# Mutations in a minibinder against a Mesorhabditis belari bHLH protein

The binder covered a largely hydrophobic surface, bordered by arginines and lysines, on two helices of a bHLH domain-containing protein from Mesorhabditis belari. The 78-residue starting design met this surface with two helices of its own and a long acidic loop.

Target sequence: SCLQVRGSSQGPVPSADDPEHYRDRRKKDIHNMIERRRRYNINDRIKELGLMLPKGASEEMKLNKGTILKASCDYIRQLQKDRDSMIKQQQQQNKLENAAKQYADRVR

Starting binder sequence: MDEEEAANSISSLEEYERKLKQLIDKLEELIELLEGDDNPDDYPEDDDDEDVIGEDGDDVGIGKIIDEFRSLIRKVLK

The predicted pose of the binder on its target:
């Protein structure tokens, strides 16, 4: 029997004077811009990392966040191994030079 | 007594250190963008074509790779 729920349906009131609605729309625009900038930054970092990788590794892979992370970690491990090997070689060379110098001084 | 060879080895070491640092820094920047989300809001994203390159992959494997990276850095930067 109460079939008249047509009144006070908040009629078509222009909300141009509603500062809360305007502020919410501005917050959405700012967040969308920040998120868009974040996506651009992610894509730029992926491209930059791809350029830093050796050509052989980057030619066989698809550029995406997963593959670039894995390839970068593998490259870091390789660089670390190469660096450690060079340090050990230099230490061994210094050790041999010191021993040869000490021996030459004793004999002569 | 090859001073030129010793200088080349030292220069190569410095270049390896520089490459390692640059690579680690850029990787940390990417990881912070992927993990660090200081937006606590729930606003829906626009339906533009501005997705991350190759975003159709799952995020489960990425978490493991990030853990491996952080473990690796501790050894490299010790």
């Amino acid at each position: 029997s109460c079939l008249q729920v047509r009144g006070s349906s908040q009629g078509p009131v222009p909300s141009a004077d509603d500062p809360e609605h305007y502020r919410d729309r501005r917050k959405k625009d700012i967040h969308n811009m920040i998120e868009r900038r974040r996506r651009y930054n992610i894509n730029d970092r992926i491209k930059e990392l791809g350029l830093m990788l050796p050509k052989g590794a980057s030619e066989e892979m698809k550029l995406n966040k997963g593959t670039i992370l894995k390839a970068s970690c593998d490259y870091i491990r390789q660089l670390q191994k190469d660096r450690d090997s060079m340090i050990k070689q230099q230490q061994q060379q210094n050790k041999l030079e010191n021993a040869a110098k000490q021996y030459a001084d004793r004999v002569r | 007594m090859d001073e030129e060879e010793a200088a080349n080895s030292i220069s190569s070491l410095e270049e390896y250190e520089r490459k390692l640092k640059q690579l680690i820094d850029k990787l940390e920047e990417l990881i912070e963008l992927l993990e660090g989300d200081d937006n606590p809001d729930d606003y829906p994203e626009d339906d533009d074509d501005e997705d991350v390159i190759g975003e159709d992959g799952d995020d489960v494997g990425i978490g493991k790779i990030i853990d491996e990276f952080r473990s690796l850095i501790r050894k490299v930067l010790k």

All structures and binding effects described here were computed, not measured. Each candidate was compared with the parent sequence, the best design up to that point, and its mutations were carried forward only where stated.

## L23W and I53N

L23W with I53N was predicted to weaken binding. Trp23 kept the leucine's contacts with target Met52, Tyr75 and Ile76 and added Leu49, Leu53 and Ser72, but binder Leu20 and Leu27 each lost contacts, suggesting crowding. In the loop, Asn53 also gave up target Asn43.

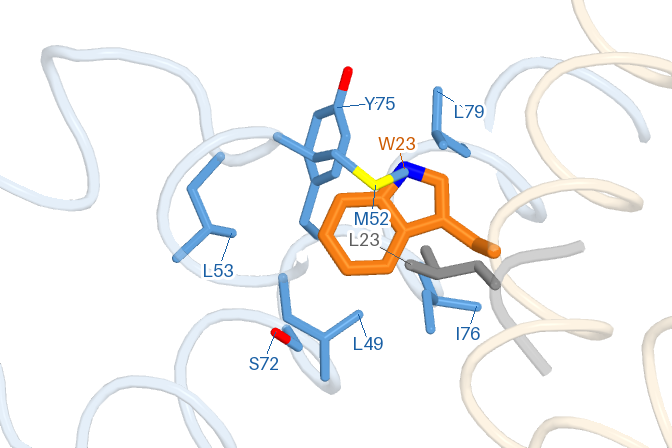
L23W, with the old side chain in gray, the new in orange, and target residues including Met52, Tyr75 and Ile76 in blue. The close-ups each come from a single predicted structure, whose polar contacts are dashed; the text goes by what most predictions agree on, which may be fewer bonds.

## L13I, K26A and I53F

Computed binding held level with L13I, K26A and I53F. Ile13 still lay against target Met86 and Ile87, and Phe53 added target Ile46. Ala26 removed both a salt bridge to target Glu48 and a like-charge approach to Arg45, changes that may have offset each other.

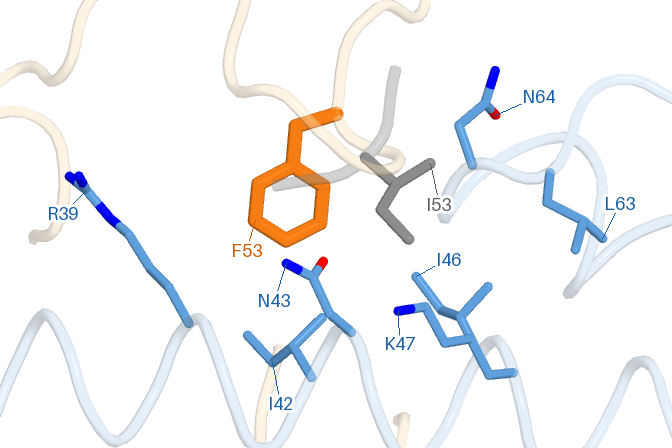
I53F near target Asn43 and Ile46.

## L13K and D41F

The candidate with L13K and D41F came out behind in the prediction. Lys13 only grazed target Met86 and lost Ile87, plausibly because a charged side chain suited this nonpolar patch poorly. Loop position 41 had no stable contact before or after.

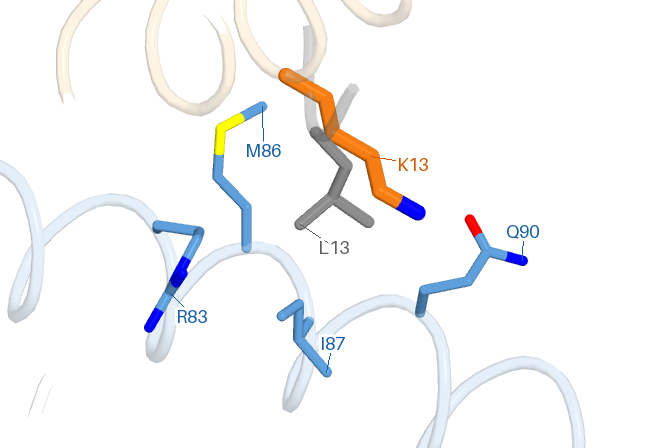
L13K beside target Met86 and Ile87.

## L13I, D48N and F69I

Together, L13I, D48N and F69I were predicted to improve binding, and this candidate became the parent sequence. Ile13 preserved the leucine's contacts, while Asn48 lost a salt bridge to target Arg36. On the second helix, Ile69 kept target Cys73 and exchanged Ile76 for Leu69. The smaller side chain may have fitted better, but no mutation was tested alone.

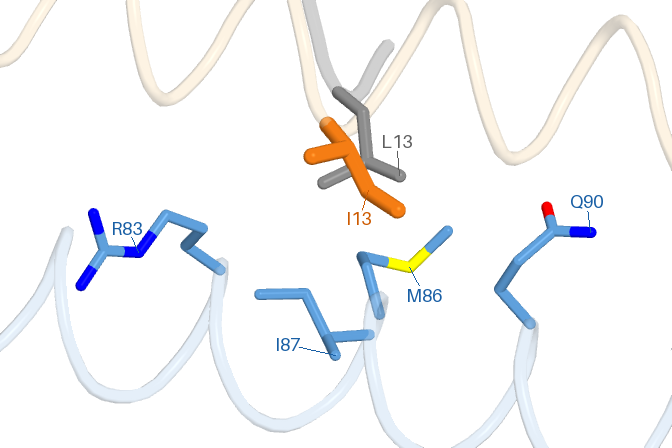
L13I beside target Met86 and Ile87.

## L27Y and E50A

Computed binding went down sharply with L27Y and E50A. Tyr27 added target Ile76 and hydrogen bonds to the backbone of target Leu69 and Cys73, yet binder Leu30 and Leu34 each lost a contact. Since position 50 had no lasting contact in either form, tyrosine's bulk amid the first helix's leucines was the likelier cause.

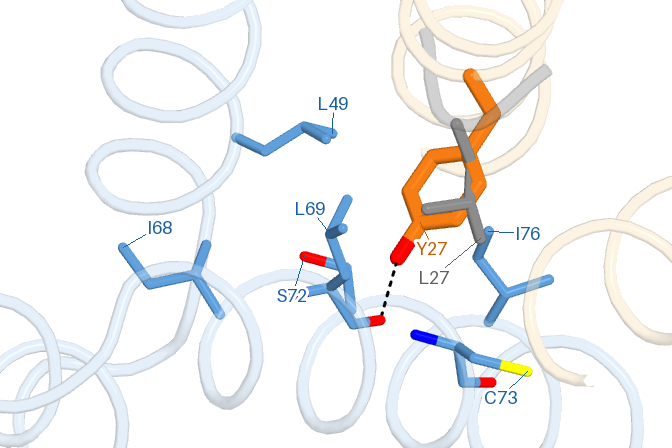
L27Y among target Leu49, Leu69, Ser72 and Cys73.

## Y43F and V52E

Y43F and V52E, both in the loop, left the modelled interaction about as strong. Phe43 retained target Lys28 and His31 and added Lys27, suggesting that the hydroxyl was dispensable. Glu52 lost the valine's packing against target Arg39.

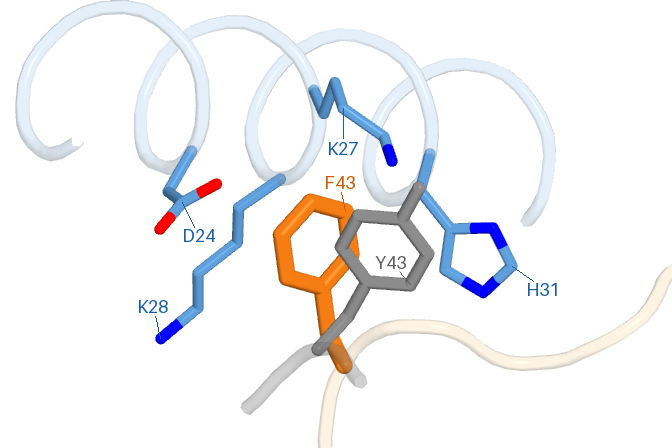
Y43F near target Lys27, Lys28 and His31.

## A6P and G54E

The prediction scarcely moved with A6P and G54E. Pro6 lost only glancing contacts. Glu54 gave up a backbone hydrogen bond with target Lys65, at no evident net cost.

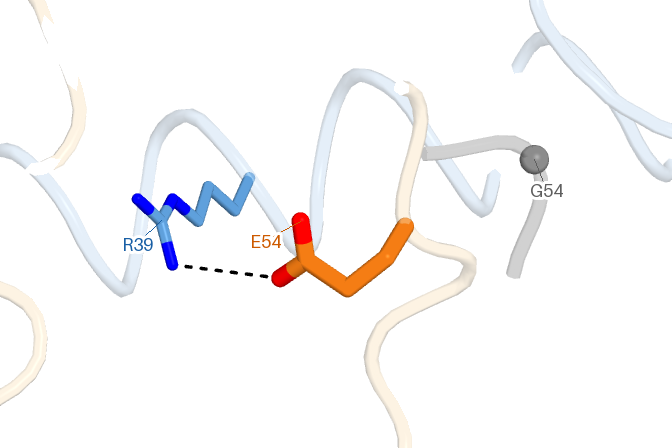
G54E near target Arg39, with the old binder overlaid on the new pose.

## K19E and P44A

K19E with P44A came out even in the prediction. Glu19 stayed against target Leu79 and gained a hydrogen bond to Tyr75. In the loop, Ala44 and its neighbour Tyr43 both lost target Lys28, which may have cancelled any benefit.

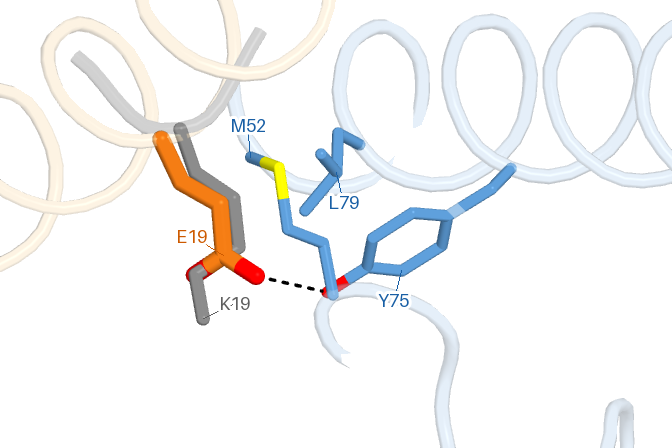
K19E beside target Tyr75 and Leu79.

## A6V and G36L

Computed binding was essentially unchanged by A6V and G36L. Like the smaller residues they replaced, Val6 only brushed target Gln90 and Gln93, and Leu36 only brushed target Arg38. The added bulk apparently found little to bury at these polar margins.

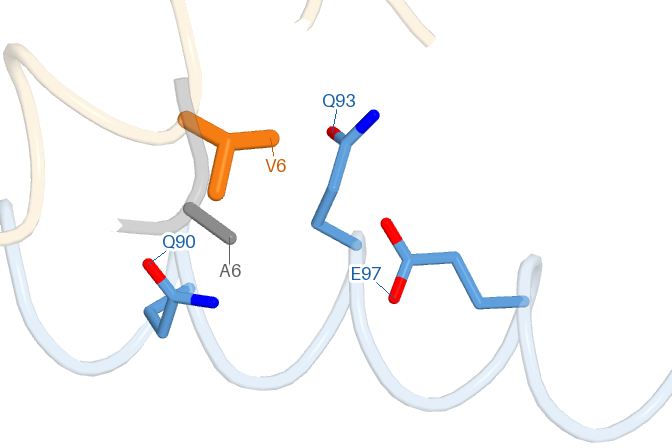
A6V near target Gln90, Gln93 and Glu97.

## L20I, L30A and Y43P

The modelled interaction got weaker with L20I, L30A and Y43P. Ile20 traded target Ile76 and Arg83 for Gln80, and Pro43 lost target Lys28. Ala30 surrendered the leucine's packing against target Ile42, Arg45, Ile46 and Leu49. Uncovering that patch probably mattered, although the three effects could not be separated.

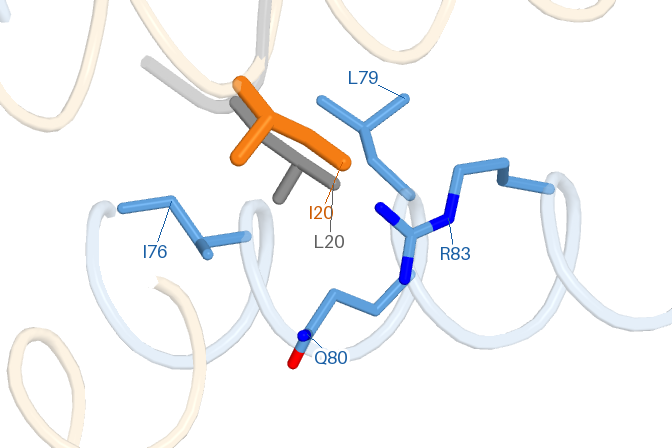
L20I among target Ile76, Leu79, Gln80 and Arg83.

## I62E, I65V and V76L

I62E, I65V and V76L, all on the second helix, were predicted to impair binding severely. Glu62 formed a salt bridge with target Lys65 but placed a charge against nonpolar Leu69. The shorter Val65 lost target Lys70 and Cys73, while Leu76 kept target Gln80 but lost a backbone hydrogen bond to Arg83. Charge burial and thinner packing could both have contributed.

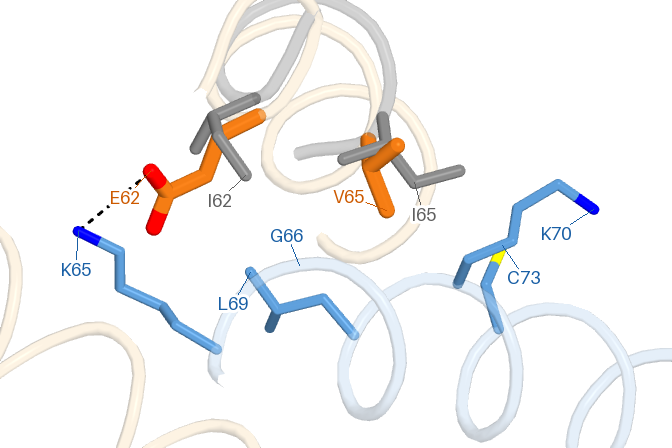
I62E and I65V facing target Lys65, Leu69, Lys70 and Cys73.

## D46S and I62L

D46S and I62L made little difference to computed binding. Leu62 reproduced the isoleucine's contacts with target Lys65 and Leu69, consistent with a site that accepted either aliphatic shape. Ser46 lost target Asn32 and a salt bridge to Arg36, which suggested that this loop pairing contributed little.

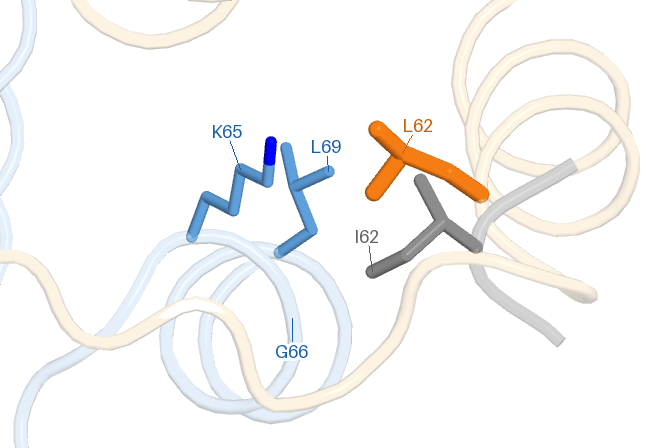
I62L beside target Lys65 and Leu69.

## Y16N and D38E

With Y16N and D38E, predicted binding stayed about the same. Asn16 lost the ring's contacts with target Asp82 and Met86 but hydrogen-bonded to the backbone of Leu79, perhaps in compensation. Glu38 reached target Arg38 while approaching the like-charged Glu35.

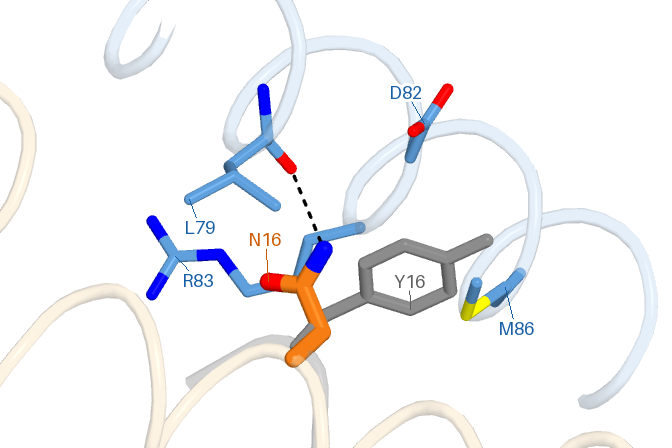
Y16N among target Leu79, Asp82, Arg83 and Met86.

## I13F and Y16L

The I13F and Y16L candidate roughly matched the parent sequence in the prediction. Phe13 kept target Met86 and Ile87 and added Arg83, and Leu16 retained all the tyrosine's partners. This stretch of the first helix appeared to tolerate varied hydrophobic shapes.

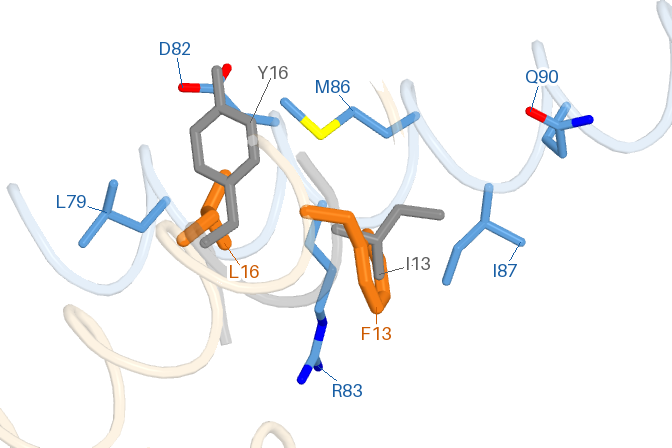
I13F and Y16L facing target Leu79, Arg83, Met86 and Ile87.

## K19E, L33Q and K75N

Computed binding went down with K19E, L33Q and K75N. Glu19 again hydrogen-bonded to target Tyr75, and binder position 75 remained marginal. Gln33 kept target Ile42 but lost Asn41 and a backbone hydrogen bond to Arg38. Because K19E had been tolerated earlier, the polar replacement of Leu33 was the more probable cause.

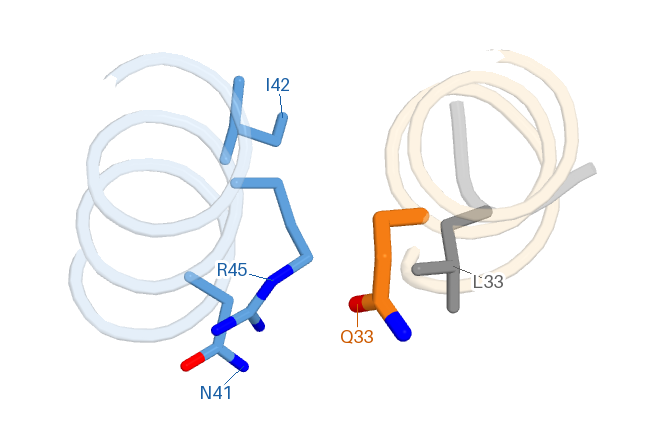
L33Q near target Asn41, Ile42 and Arg45, with the old binder overlaid on the new pose.

## L20H and L27V

L20H and L27V were predicted to weaken binding. His20 set a polar ring against target Ile76 and Leu79 and exchanged Arg83 for Gln80. Val27 kept target Leu49 but no longer reached Ser72. Either could have loosened the central hydrophobic packing.

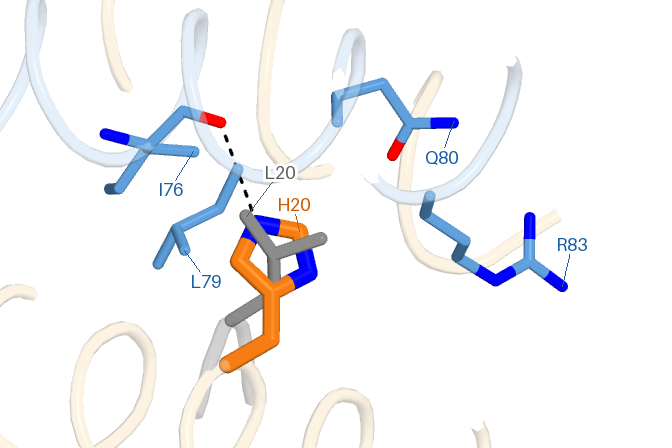
L20H among target Ile76, Leu79, Gln80 and Arg83.

## S9L and D42I

The modelled interaction got stronger with S9L and D42I, and both entered the parent sequence. Where serine had only skimmed the surface, Leu9 packed against target Met86, Gln89 and Gln90, and binder Ser12 regained target Met86. Binder Ile42 merely grazed target His31, so the extended helix packing was the likelier source of the gain, though it was not isolated.

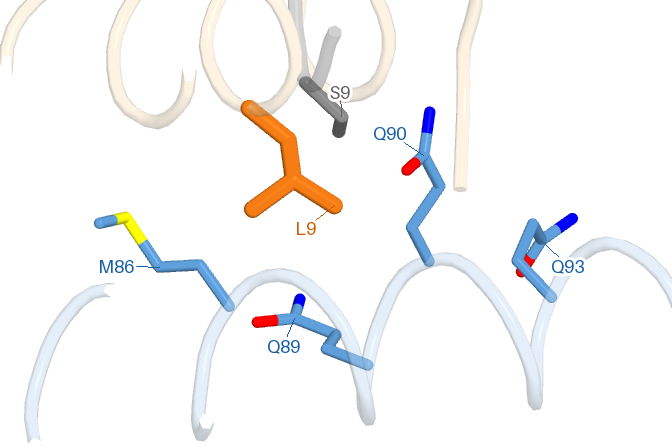
S9L beside target Met86, Gln89 and Gln90.

## L23F, I53F and I69L

The combination of L23F, I53F and I69L came out behind in the prediction. Phe23 reached the same additional residues as tryptophan had, and binder Leu20 again lost a contact, this time target Arg83. Phe53 settled against target Asn64, and binder Leu69 added target Ser72. Crowding at position 23 would fit both aromatic variants, but the contacts did not establish it.

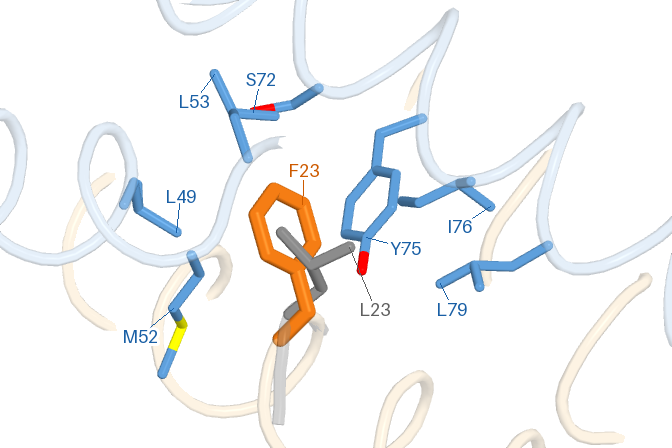
L23F among target Leu49, Met52, Tyr75 and Ile76.

## Final design and the target's preferences

The best design carried S9L, L13I, D42I, D48N and F69I. It came out far ahead of the start in the prediction, with a confidently modelled interface.

Final binder sequence: MDEEEAANLISSIEEYERKLKQLIDKLEELIELLEGDDNPDIYPEDDNDEDVIGEDGDDVGIGKIIDEIRSLIRKVLK

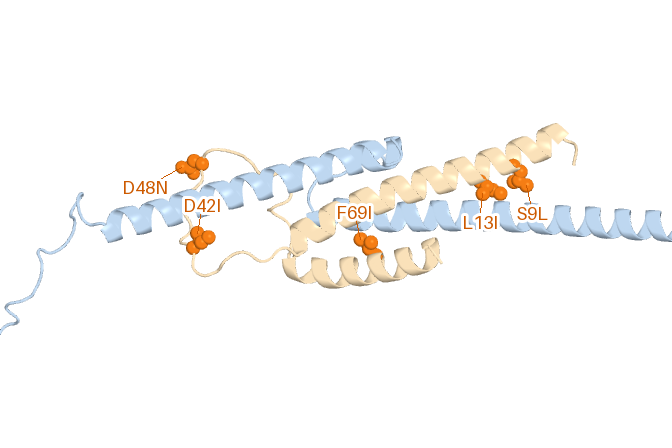
The final complex, with the target in pale blue, the binder in pale orange and the mutated side chains as orange spheres.

The predictions favored a continuous aliphatic face on the binder's first helix. Leucines at 20, 23, 27, 30 and 33 covered target Ile42, Ile46, Leu49, Met52, Ile76 and Leu79, while Leu9 and a hydrophobic residue at 13 extended the face over target Met86. On the second helix, they favored isoleucine or leucine at 62, beside target Lys65, and isoleucines at 65 and 69, against target Leu69 and Cys73. Position 16 and much of the loop were permissive.

Since mutations were always combined, the changes to avoid were inferred: aromatic bulk at binder positions 23 and 27, polar or charged residues at 13, 20, 33 and 62, and shorter side chains at 27, 30 and 65. Overall, the predictions favored well-fitted nonpolar packing over additional hydrogen bonds or salt bridges.